# Antibody design against a PRC-barrel domain protein

The target was a PRC-barrel domain-containing protein from Alphaproteobacteria.

Target sequence: MTTIATDETRSLIASDKVEGTAVFNRAGERLGTVSRFMVDKRSGKVDYAVLSFGGLFGLGRDHYPLPWNVLTYDTHRGGYVVDLDPKVLENAPRYAEEREPAFDERYGRELYTYYGIAWPY

Starting Fv, with heavy (HC) and light (LC) chains each numbered sequentially: VH: QVQLVQSGAEVKKPGESLKISCKGSGYTFTKYYIGWVRQKPGKGLEWVGIIDIRDLATRYSPSFQGLVTFSADKSSSTAYLQWSSLQASDTAIYYCARYPRGPRASYLDVWGQGTTVTVSS VL: QSVLTQPPSASGTPGQRVTISCSGGSSNIGSTDVNWYQQLPATAPKLLIYNNNRRASGVSDRFSGSKSGTSASLAISGLQSVDEADYFCAAVDEKRLVQLFGGGTKLTVL

This is the structural model for those sequences.
């Protein structure tokens, strides 16, 4: 069964349905997809959503880690909405797939600072 | 000034090899993709494929897979389109053009002047 | 044959408004951005409209683009003789992972 209990009408999403979920801007224009969530091993909280934008024809995919709280799920569109000024994304921290950062505390603080979000720790 | 300058017209016979060039200037070459577009006499535009200058990965249109090869030299800011064995049906103008990086960057923003390739006995 | 469909020609008189249509499918125009290119006689194409409705740098505000469903439209207001050119729509087909072009529309200014 391919349409199992992913939470399109509830508040939950199965971890195996995260990758490939569409991402939109406020105007409903598609920006890309979710690549993965970075989940704290102890607390179970999602610290970052890693989005895949900017690739063309399966090439050159860049990964954009965003603080979780800049995303809102839209059940009507079946995906996440990023409530950010387009210029914020144009200049956002990003990485090529083969150069994934360590996601250490320094990286997290710098990332949250870029997005103007209070560092939660 | 951002420019793509292509090599000059070529007159060839069937079976000969050919390598044409596309030199970028006025911008950081490795921050863009280069696309190749063919236009046969009196016809429209046909996508040949794309090369990511950052990592040199390529994607060819299925119609051109195995028939052409893309390459690039980062140090000279030059991309290349190459045939190992030309056919009369390859007679066309070949354009290079660049794709930006980033979300929703699927447009060719700067075009070269084109290289006319004539293949006849 | 999932190509983008354009009328092969269009015409208008100076000062008129003309539109050029572009129709595709759900895996291209229906889900990705539409771009428009102008090709003046004996020249390379140039970017005219990108991301459905945004004008490229230096392009007159007489040019506008729109998209609805699996169709897109290029409009040229205040038609001028210098607008006589071929116009191509383009979109990525995200299922086939290719760039599609329309067949082109030759605009004649009468």
């Amino acid at each position: 069964m391919t349409t199992i209990a992913t939470d399109e009408t509830r508040s939950l999403i199965a971890s195996d349905k995260v990758e490939g979920t569409a991402v939109f801007n406020r105007a409903g224009e598609r920006l890309g997809t979710v690549s993965r969530f970075m989940v704290d091993k102890r607390s179970g909280k999602v610290d970052y959503a890693v989005l895949s934008f900017g690739g063309l024809f399966g090439l050159g995919r860049d990964h954009y880690p965003l603080p979780w709280n800049v995303l809102t799920y839209d059940t009507h569109r079946g995906g996440y909405v990023v409530d950010l000024d387009p210029k914020v994304l144009e200049n956002a921290p990003r990485y090529a797939e083969e150069r994934e950062p360590a996601f250490d505390e320094r990286y997290g603080r710098e990332l949250y600072t870029y997005y103007g979000i209070a560092w939660p720790y | 000034q951002v420019q793509l300058v292509q090599s000059g017209a070529e007159v060839k016979k069937p079976g000969e090899s050919l390598k044409i060039s596309c030199k970028g200037s006025g911008y950081t070459f490795t921050k863009y993709y280069i696309g190749w577009v063919r236009q046969k006499p009196g016809k429209g535009l046909e996508w040949v494929g794309i090369i990511d200058i950052r990592d040199l990965a390529t994607r060819y249109s299925p119609s051109f897979q195995g028939l052409v090869t893309f390459s690039a030299d980062k140090s000279s800011s030059t991309a290349y389109l190459q045939w190992s064995s030309l056919q009369a049906s390859d007679t066309a103008i070949y354009y290079c053009a660049r794709y930006p990086r980033g979300p929703r960057a699927s447009y060719l923003d700067v075009w070269g002047q084109g290289t006319t390739v004539t293949v006849s006995s | 044959q999932s190509v983008l469909t354009q009328p092969p020609s269009a015409s208008g008189t100076p000062g008129q408004r003309v539109t050029i249509s572009c129709s595709g499918g759900s895996s291209n125009i229906g889900s990705t951005d539409v771009n428009w290119y102008q090709q003046l006689p004996a020249t390379a194409p140039k970017l005219l409209i990108y991301n459905n409705n945004r004008r490229a740098s230096g392009v007159s505000d007489r040019f506008s683009g729109s998209k609805s469903g699996t169709s897109a439209s290029l409009a040229i207001s205040g038609l001028q003789s210098v607008d006589e050119a071929d116009y191509f729509c383009a979109a990525v087909d995200e299922k086939r992972l290719v760039q599609l072009f329309g067949g082109g529309t030759k605009l004649t200014v009468l």

All structures and binding effects described here were predicted by computation, and none was measured.

## 1. HC 109 and LC 93, 96 and 98

The design combining HC Asp109 to Glu, LC Asp93 to Asn, LC Arg96 to Glu and LC Val98 to Thr showed unchanged predicted binding. Only LC 98 reached the target, grazing Phe57 as either Val or Thr, which probably explained the indifference. The starting Fv remained the parent sequence.

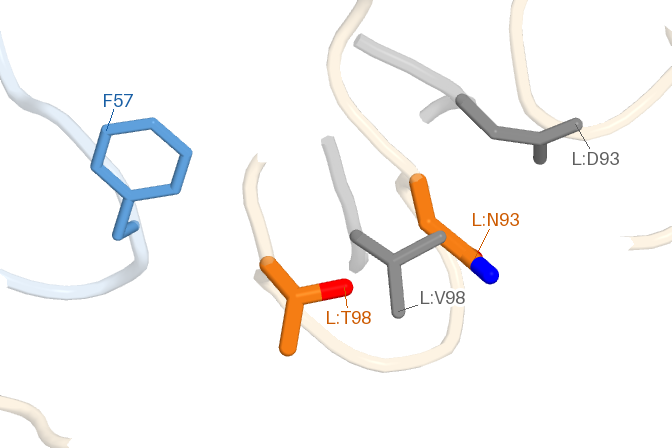
LC Val98 to Thr and LC Asp93 to Asn with target Phe57, showing old side chains in gray, new ones in orange and target residues in blue. The close-ups each come from a single predicted structure, whose polar contacts are dashed; a bond that most other predictions lack is treated as absent in the text.

## 2. HC 33, 99 and 101

After HC Tyr33 to Val, HC Tyr99 to Trp and HC Arg101 to Tyr, the interface was predicted to be less stable. Both original tyrosines had rested against target Leu56, and HC Tyr99 also against target Phe57. Shrinking one and enlarging the other may have spoiled that fit, but no reliable pose emerged. Nothing was kept.

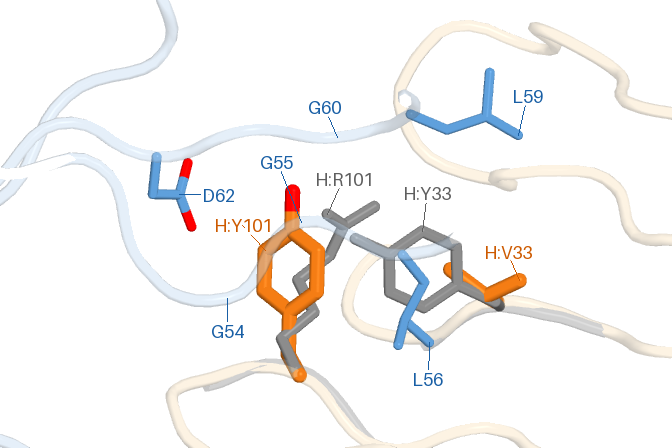
HC Arg101 to Tyr and HC Tyr33 to Val, overlaid on the parent pose with target Leu56, Leu59 and Gly60.

## 3. HC 54 and 59 and LC 92

With HC Arg54 to Glu, HC Arg59 to Tyr and LC Val92 to Met in place, the antibody was expected to bind about the same. The charge reversal traded a salt bridge with target Asp62 for one with target Arg94, leaving two carboxylates close together. LC Met92 added packing against target Leu56, but HC Tyr99, LC Leu97 and LC Gln99 lost theirs against target Phe57. Gains and losses apparently cancelled, and the parent sequence stayed.

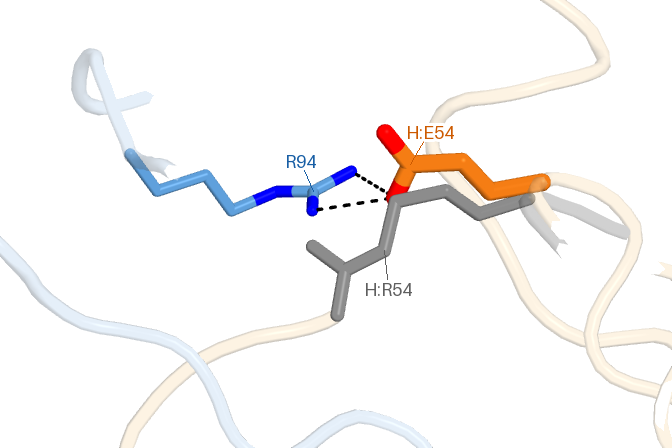
HC Arg54 to Glu with target Arg94, the parent overlaid on the new pose.

## 4. HC 33, 52, 57 and 99

The design carrying HC Tyr33 to Phe, HC Asp52 to Asn, HC Ala57 to Tyr and HC Tyr99 to Val showed reduced predicted binding and was dropped. Its placement was uncertain. Valine may have been too short to cover target Leu56 and Phe57 as HC Tyr99 had, though the other replacements could also have contributed.

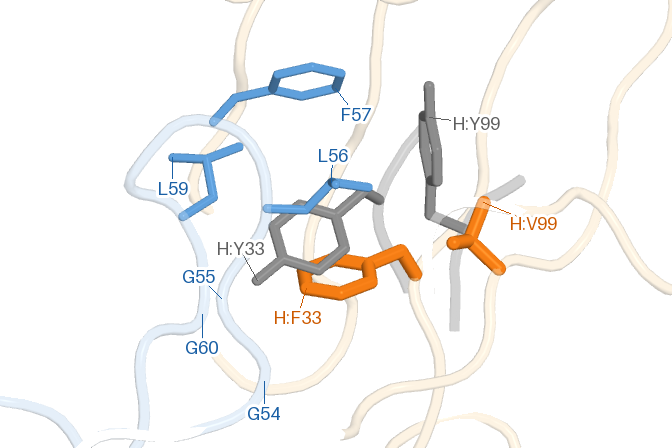
HC Tyr33 to Phe and HC Tyr99 to Val with target Leu56, Phe57 and Leu59.

## 5. HC 101 and 106 and LC 98

After HC Arg101 to Glu, HC Ser106 to Glu and LC Val98 to Thr, the modelled interface was less stable, and the design was set aside. The original residues had brushed target Gly60, Leu56 and Phe57, respectively. Carboxylates would be costly to desolvate beside this hydrophobic loop, although no trustworthy pose supported that explanation.

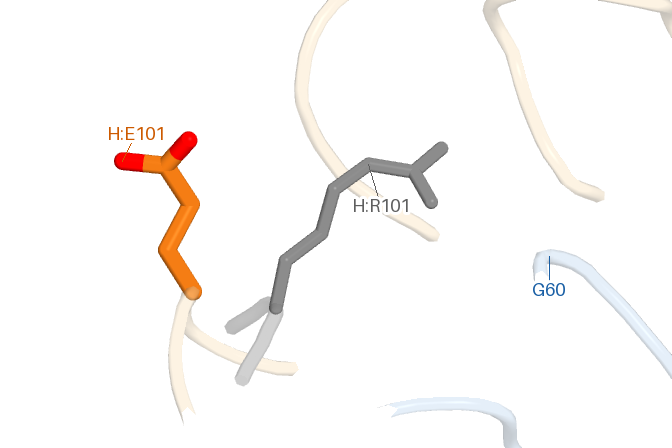
HC Arg101 to Glu, overlaid on the parent pose with target Gly60.

## 6. HC 33, 54 and 102 and LC 97

With HC Tyr33 to Trp, HC Arg54 to Gln, HC Gly102 to Leu and LC Leu97 to Ser, the antibody was predicted to bind much as before. The pose shifted, and HC 33, Ile50 and Tyr99 stopped packing against target Leu56. In apparent compensation, HC Leu102 met target Glu90, and hydrogen bonds formed to the target backbone at Gly60 and Arg30. HC Gln54 held target Asp62 through a hydrogen bond instead of a salt bridge. The parent sequence was retained.

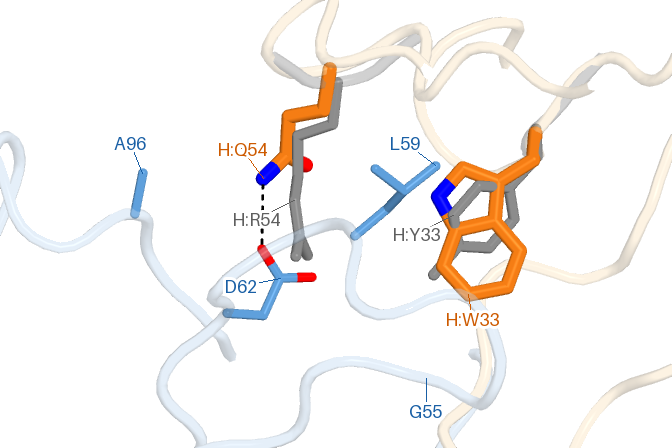
HC Tyr33 to Trp and HC Arg54 to Gln with target Gly55, Leu59 and Asp62, the parent overlaid on the new pose.

## 7. HC 54 and 106 and LC 98

The design with HC Arg54 to Phe, HC Ser106 to Phe and LC Val98 to Glu showed weaker computed binding and was discarded. Phenylalanine could not replace the arginine's salt bridge to target Asp62, whereas Glu and Gln had each found a polar partner. Without a dependable pose, that remained only one possible cause.

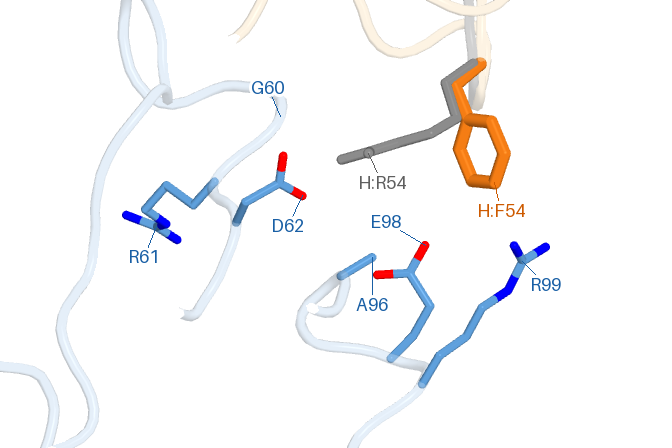
HC Arg54 to Phe, overlaid on the parent pose with target Gly60, Arg61, Asp62 and Glu98.

## 8. HC 57 and 105 and LC 92

Following HC Ala57 to Gly, HC Ala105 to Ile and LC Val92 to Pro, the predicted interface was about as stable as before. The HC positions still only skimmed target Leu59 and Leu56, and proline preserved valine's nonpolar contact with target Phe57. None was carried forward.

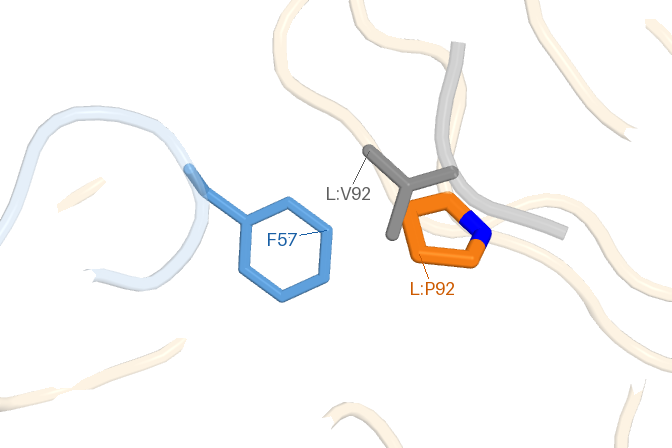
LC Val92 to Pro with target Phe57.

## 9. HC 105 and LC 33 and 54

With HC Ala105 to Val, LC Asp33 to Asn and LC Arg54 to Tyr in place, the antibody was predicted to bind far better. HC Val105 packed against target Glu90, whereas alanine had only grazed target Leu56. The LC positions, previously out of steady contact, now lightly touched target Glu29 and Pro86, respectively. Hydrogen bonds to the target backbone also appeared, from HC Tyr33 to Leu56 and from HC Arg54 to Gly60 and Arg61.

Removing a negative charge near target Glu29 plausibly helped, but no replacement was tested alone. All three entered the parent sequence.

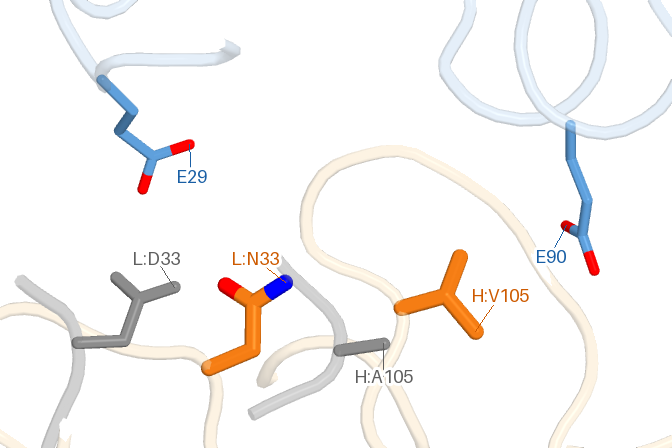
HC Ala105 to Val and LC Asp33 to Asn with target Glu29 and Glu90.

## 10. HC 57 and 104 and LC 50 and 98

The design combining HC Ala57 to Ile, HC Arg104 to Tyr, LC Tyr50 to Asp and LC Val98 to Ile showed greatly reduced predicted binding and was not kept. HC Tyr104 packed more widely but gave up the salt bridge to target Glu29. LC Asp50 paired with target Lys87, against which tyrosine had packed, yet also approached target Glu90. That repulsion, with hydrogen bonds lost from the target backbone at Leu56 and Gly60, may have outweighed the added packing.

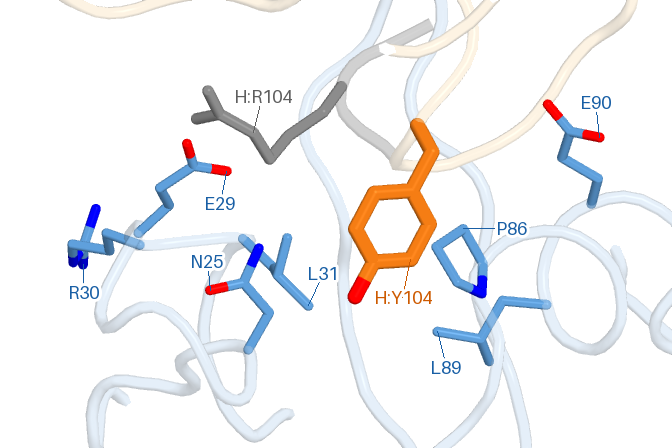
HC Arg104 to Tyr with target Asn25, Glu29, Leu31, Pro86 and Leu89.

## 11. HC 57 and 104 and LC 95

After HC Ala57 to Gly, HC Arg104 to Gly and LC Lys95 to Ile, the modelled interface was much less stable. Removing the arginine side chain cost its salt bridge to target Glu29 and its packing against target Leu31, while contacts at the other two positions were unchanged. HC Arg54 also lost its hydrogen bond to target Gly60, and HC Asp109 neared the like-charged target Glu90. These effects could not be separated, and the parent sequence stood.

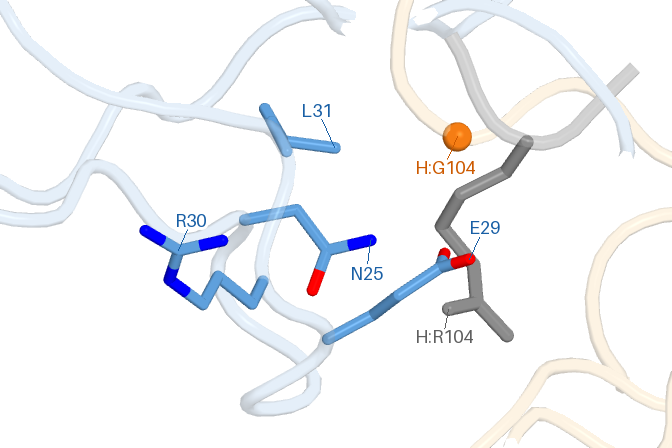
HC Arg104 to Gly with target Asn25, Glu29, Arg30 and Leu31.

## 12. HC 31 and 104 and LC 99

With HC Lys31 to Asn, HC Arg104 to Gly and LC Gln99 to Glu, the antibody was expected to bind better, and this became the parent sequence. HC Asn31 came into light contact with target Asn91 and Arg94, perhaps more easily without lysine's charge, and HC Tyr32 hydrogen-bonded to that Asn91. LC Glu99 kept glutamine's packing against target Phe57. HC Tyr33 and HC Arg54 lost their bonds to the target backbone, but HC Asp52 gained one at Gly60.

HC Gly104 again gave up the salt bridge, so that loss alone could not explain design 11. The contacts only partly accounted for the opposite outcomes.

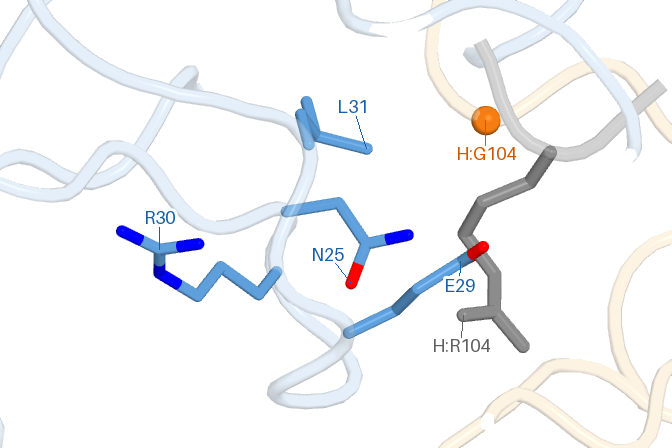
HC Arg104 to Gly beside target Asn25, Glu29, Arg30 and Leu31.

## 13. HC 50, 52 and 99

The design carrying HC Ile50 to Phe, HC Asp52 to His and HC Tyr99 to Gly showed far weaker predicted binding and was dropped. HC Ile50 and HC Tyr99 had both held target Leu56 and Phe57, while HC Asp52 had bonded to target Gly60. The complex could not be placed reliably, but crowding at one position and a cavity at another could have undone this grip.

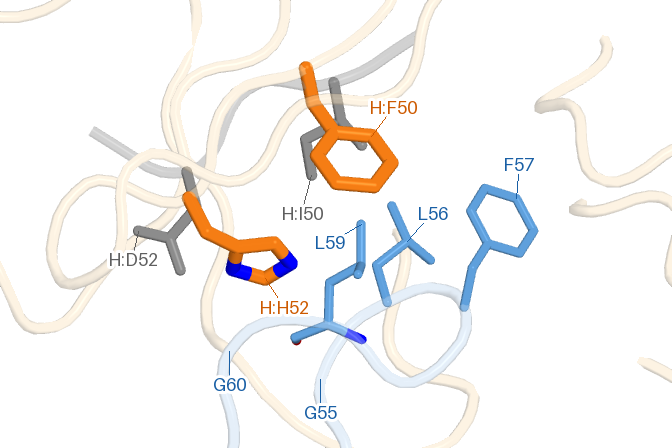
HC Ile50 to Phe and HC Asp52 to His with target Leu56, Phe57, Leu59 and Gly60.

## 14. HC 57 and 107 and LC 33 and 94

After HC Ala57 to Gly, HC Tyr107 to Lys, LC Asn33 to Ala and LC Glu94 to Asp, the interface was predicted to be more stable. HC Lys107 replaced tyrosine's hydrogen bond to target Glu90 with a salt bridge. LC Ala33 surrendered a hydrogen bond that asparagine had by then formed with target Glu29, but that glutamate gained a hydrogen bond from LC Asn52 and a salt bridge from LC Lys67.

The other two positions stayed peripheral, so better charge pairing seemed the likeliest explanation. All four replacements joined the parent sequence.

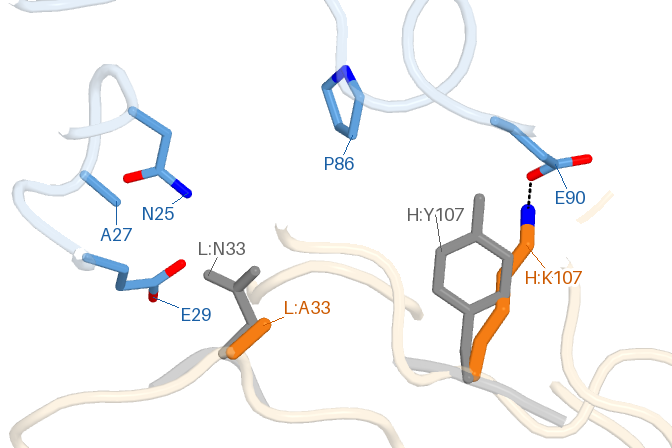
HC Tyr107 to Lys and LC Asn33 to Ala with target Glu29, Pro86 and Glu90.

## 15. HC 103 and LC 54 and 97

With HC Pro103 to Ala, LC Tyr54 to Phe and LC Leu97 to Glu in place, the antibody was predicted to bind far worse, and nothing was kept. No credible pose emerged, but each replacement had a plausible cost. Alanine would fill less of the hydrophobic patch formed by target Leu31, Leu51, Phe53, Tyr64 and Leu89. Phenylalanine lacked a hydroxyl to maintain the hydrogen bond with target Arg26, and glutamate put charge where leucine had lain against target Phe57.

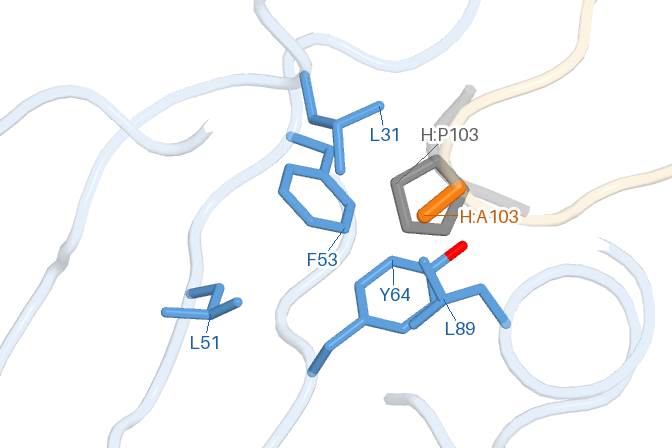
HC Pro103 to Ala with target Leu31, Leu51, Phe53, Tyr64 and Leu89.

## What the predictions favored

Design 14 was the best overall, with far better predicted binding than the starting Fv. It combined the replacements from designs 9, 12 and 14.

Final sequence: VH: QVQLVQSGAEVKKPGESLKISCKGSGYTFTNYYIGWVRQKPGKGLEWVGIIDIRDLGTRYSPSFQGLVTFSADKSSSTAYLQWSSLQASDTAIYYCARYPRGPGVSKLDVWGQGTTVTVSS VL: QSVLTQPPSASGTPGQRVTISCSGGSSNIGSTAVNWYQQLPATAPKLLIYNNNYRASGVSDRFSGSKSGTSASLAISGLQSVDEADYFCAAVDDKRLVELFGGGTKLTVL

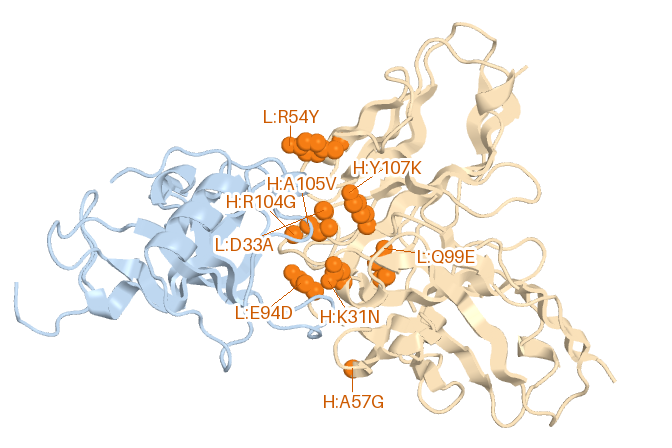
The final complex, with the target pale blue, the antibody pale orange and side chains that differ from the start as orange spheres.

The predictions favored two hydrophobic anchors. Target Leu56 and Phe57 were enclosed by aromatic and aliphatic side chains from HC Tyr33, Trp47, Ile50 and Tyr99, helped by the more tolerant LC Val92 and Leu97. The compact ring of HC Pro103 occupied the patch around target Phe53.

Around these anchors, they favored matched polar partners: HC Arg54 for target Asp62, HC Lys107 for target Glu90, and LC Lys67 and Asn52 for target Glu29, with a neutral residue at LC 33. HC Tyr32, HC Asp52 and LC Tyr54 supplied hydrogen bonds to target Asn91, Gly60 and Arg26, respectively.

Because replacements always came in groups, the warnings were tentative. The predictions argued against replacing HC Tyr99, trimming HC Pro103, putting a nonpolar residue at HC 54, or adding acids near target Glu90 or the Leu56–Phe57 loop, although LC Glu99 was tolerated there.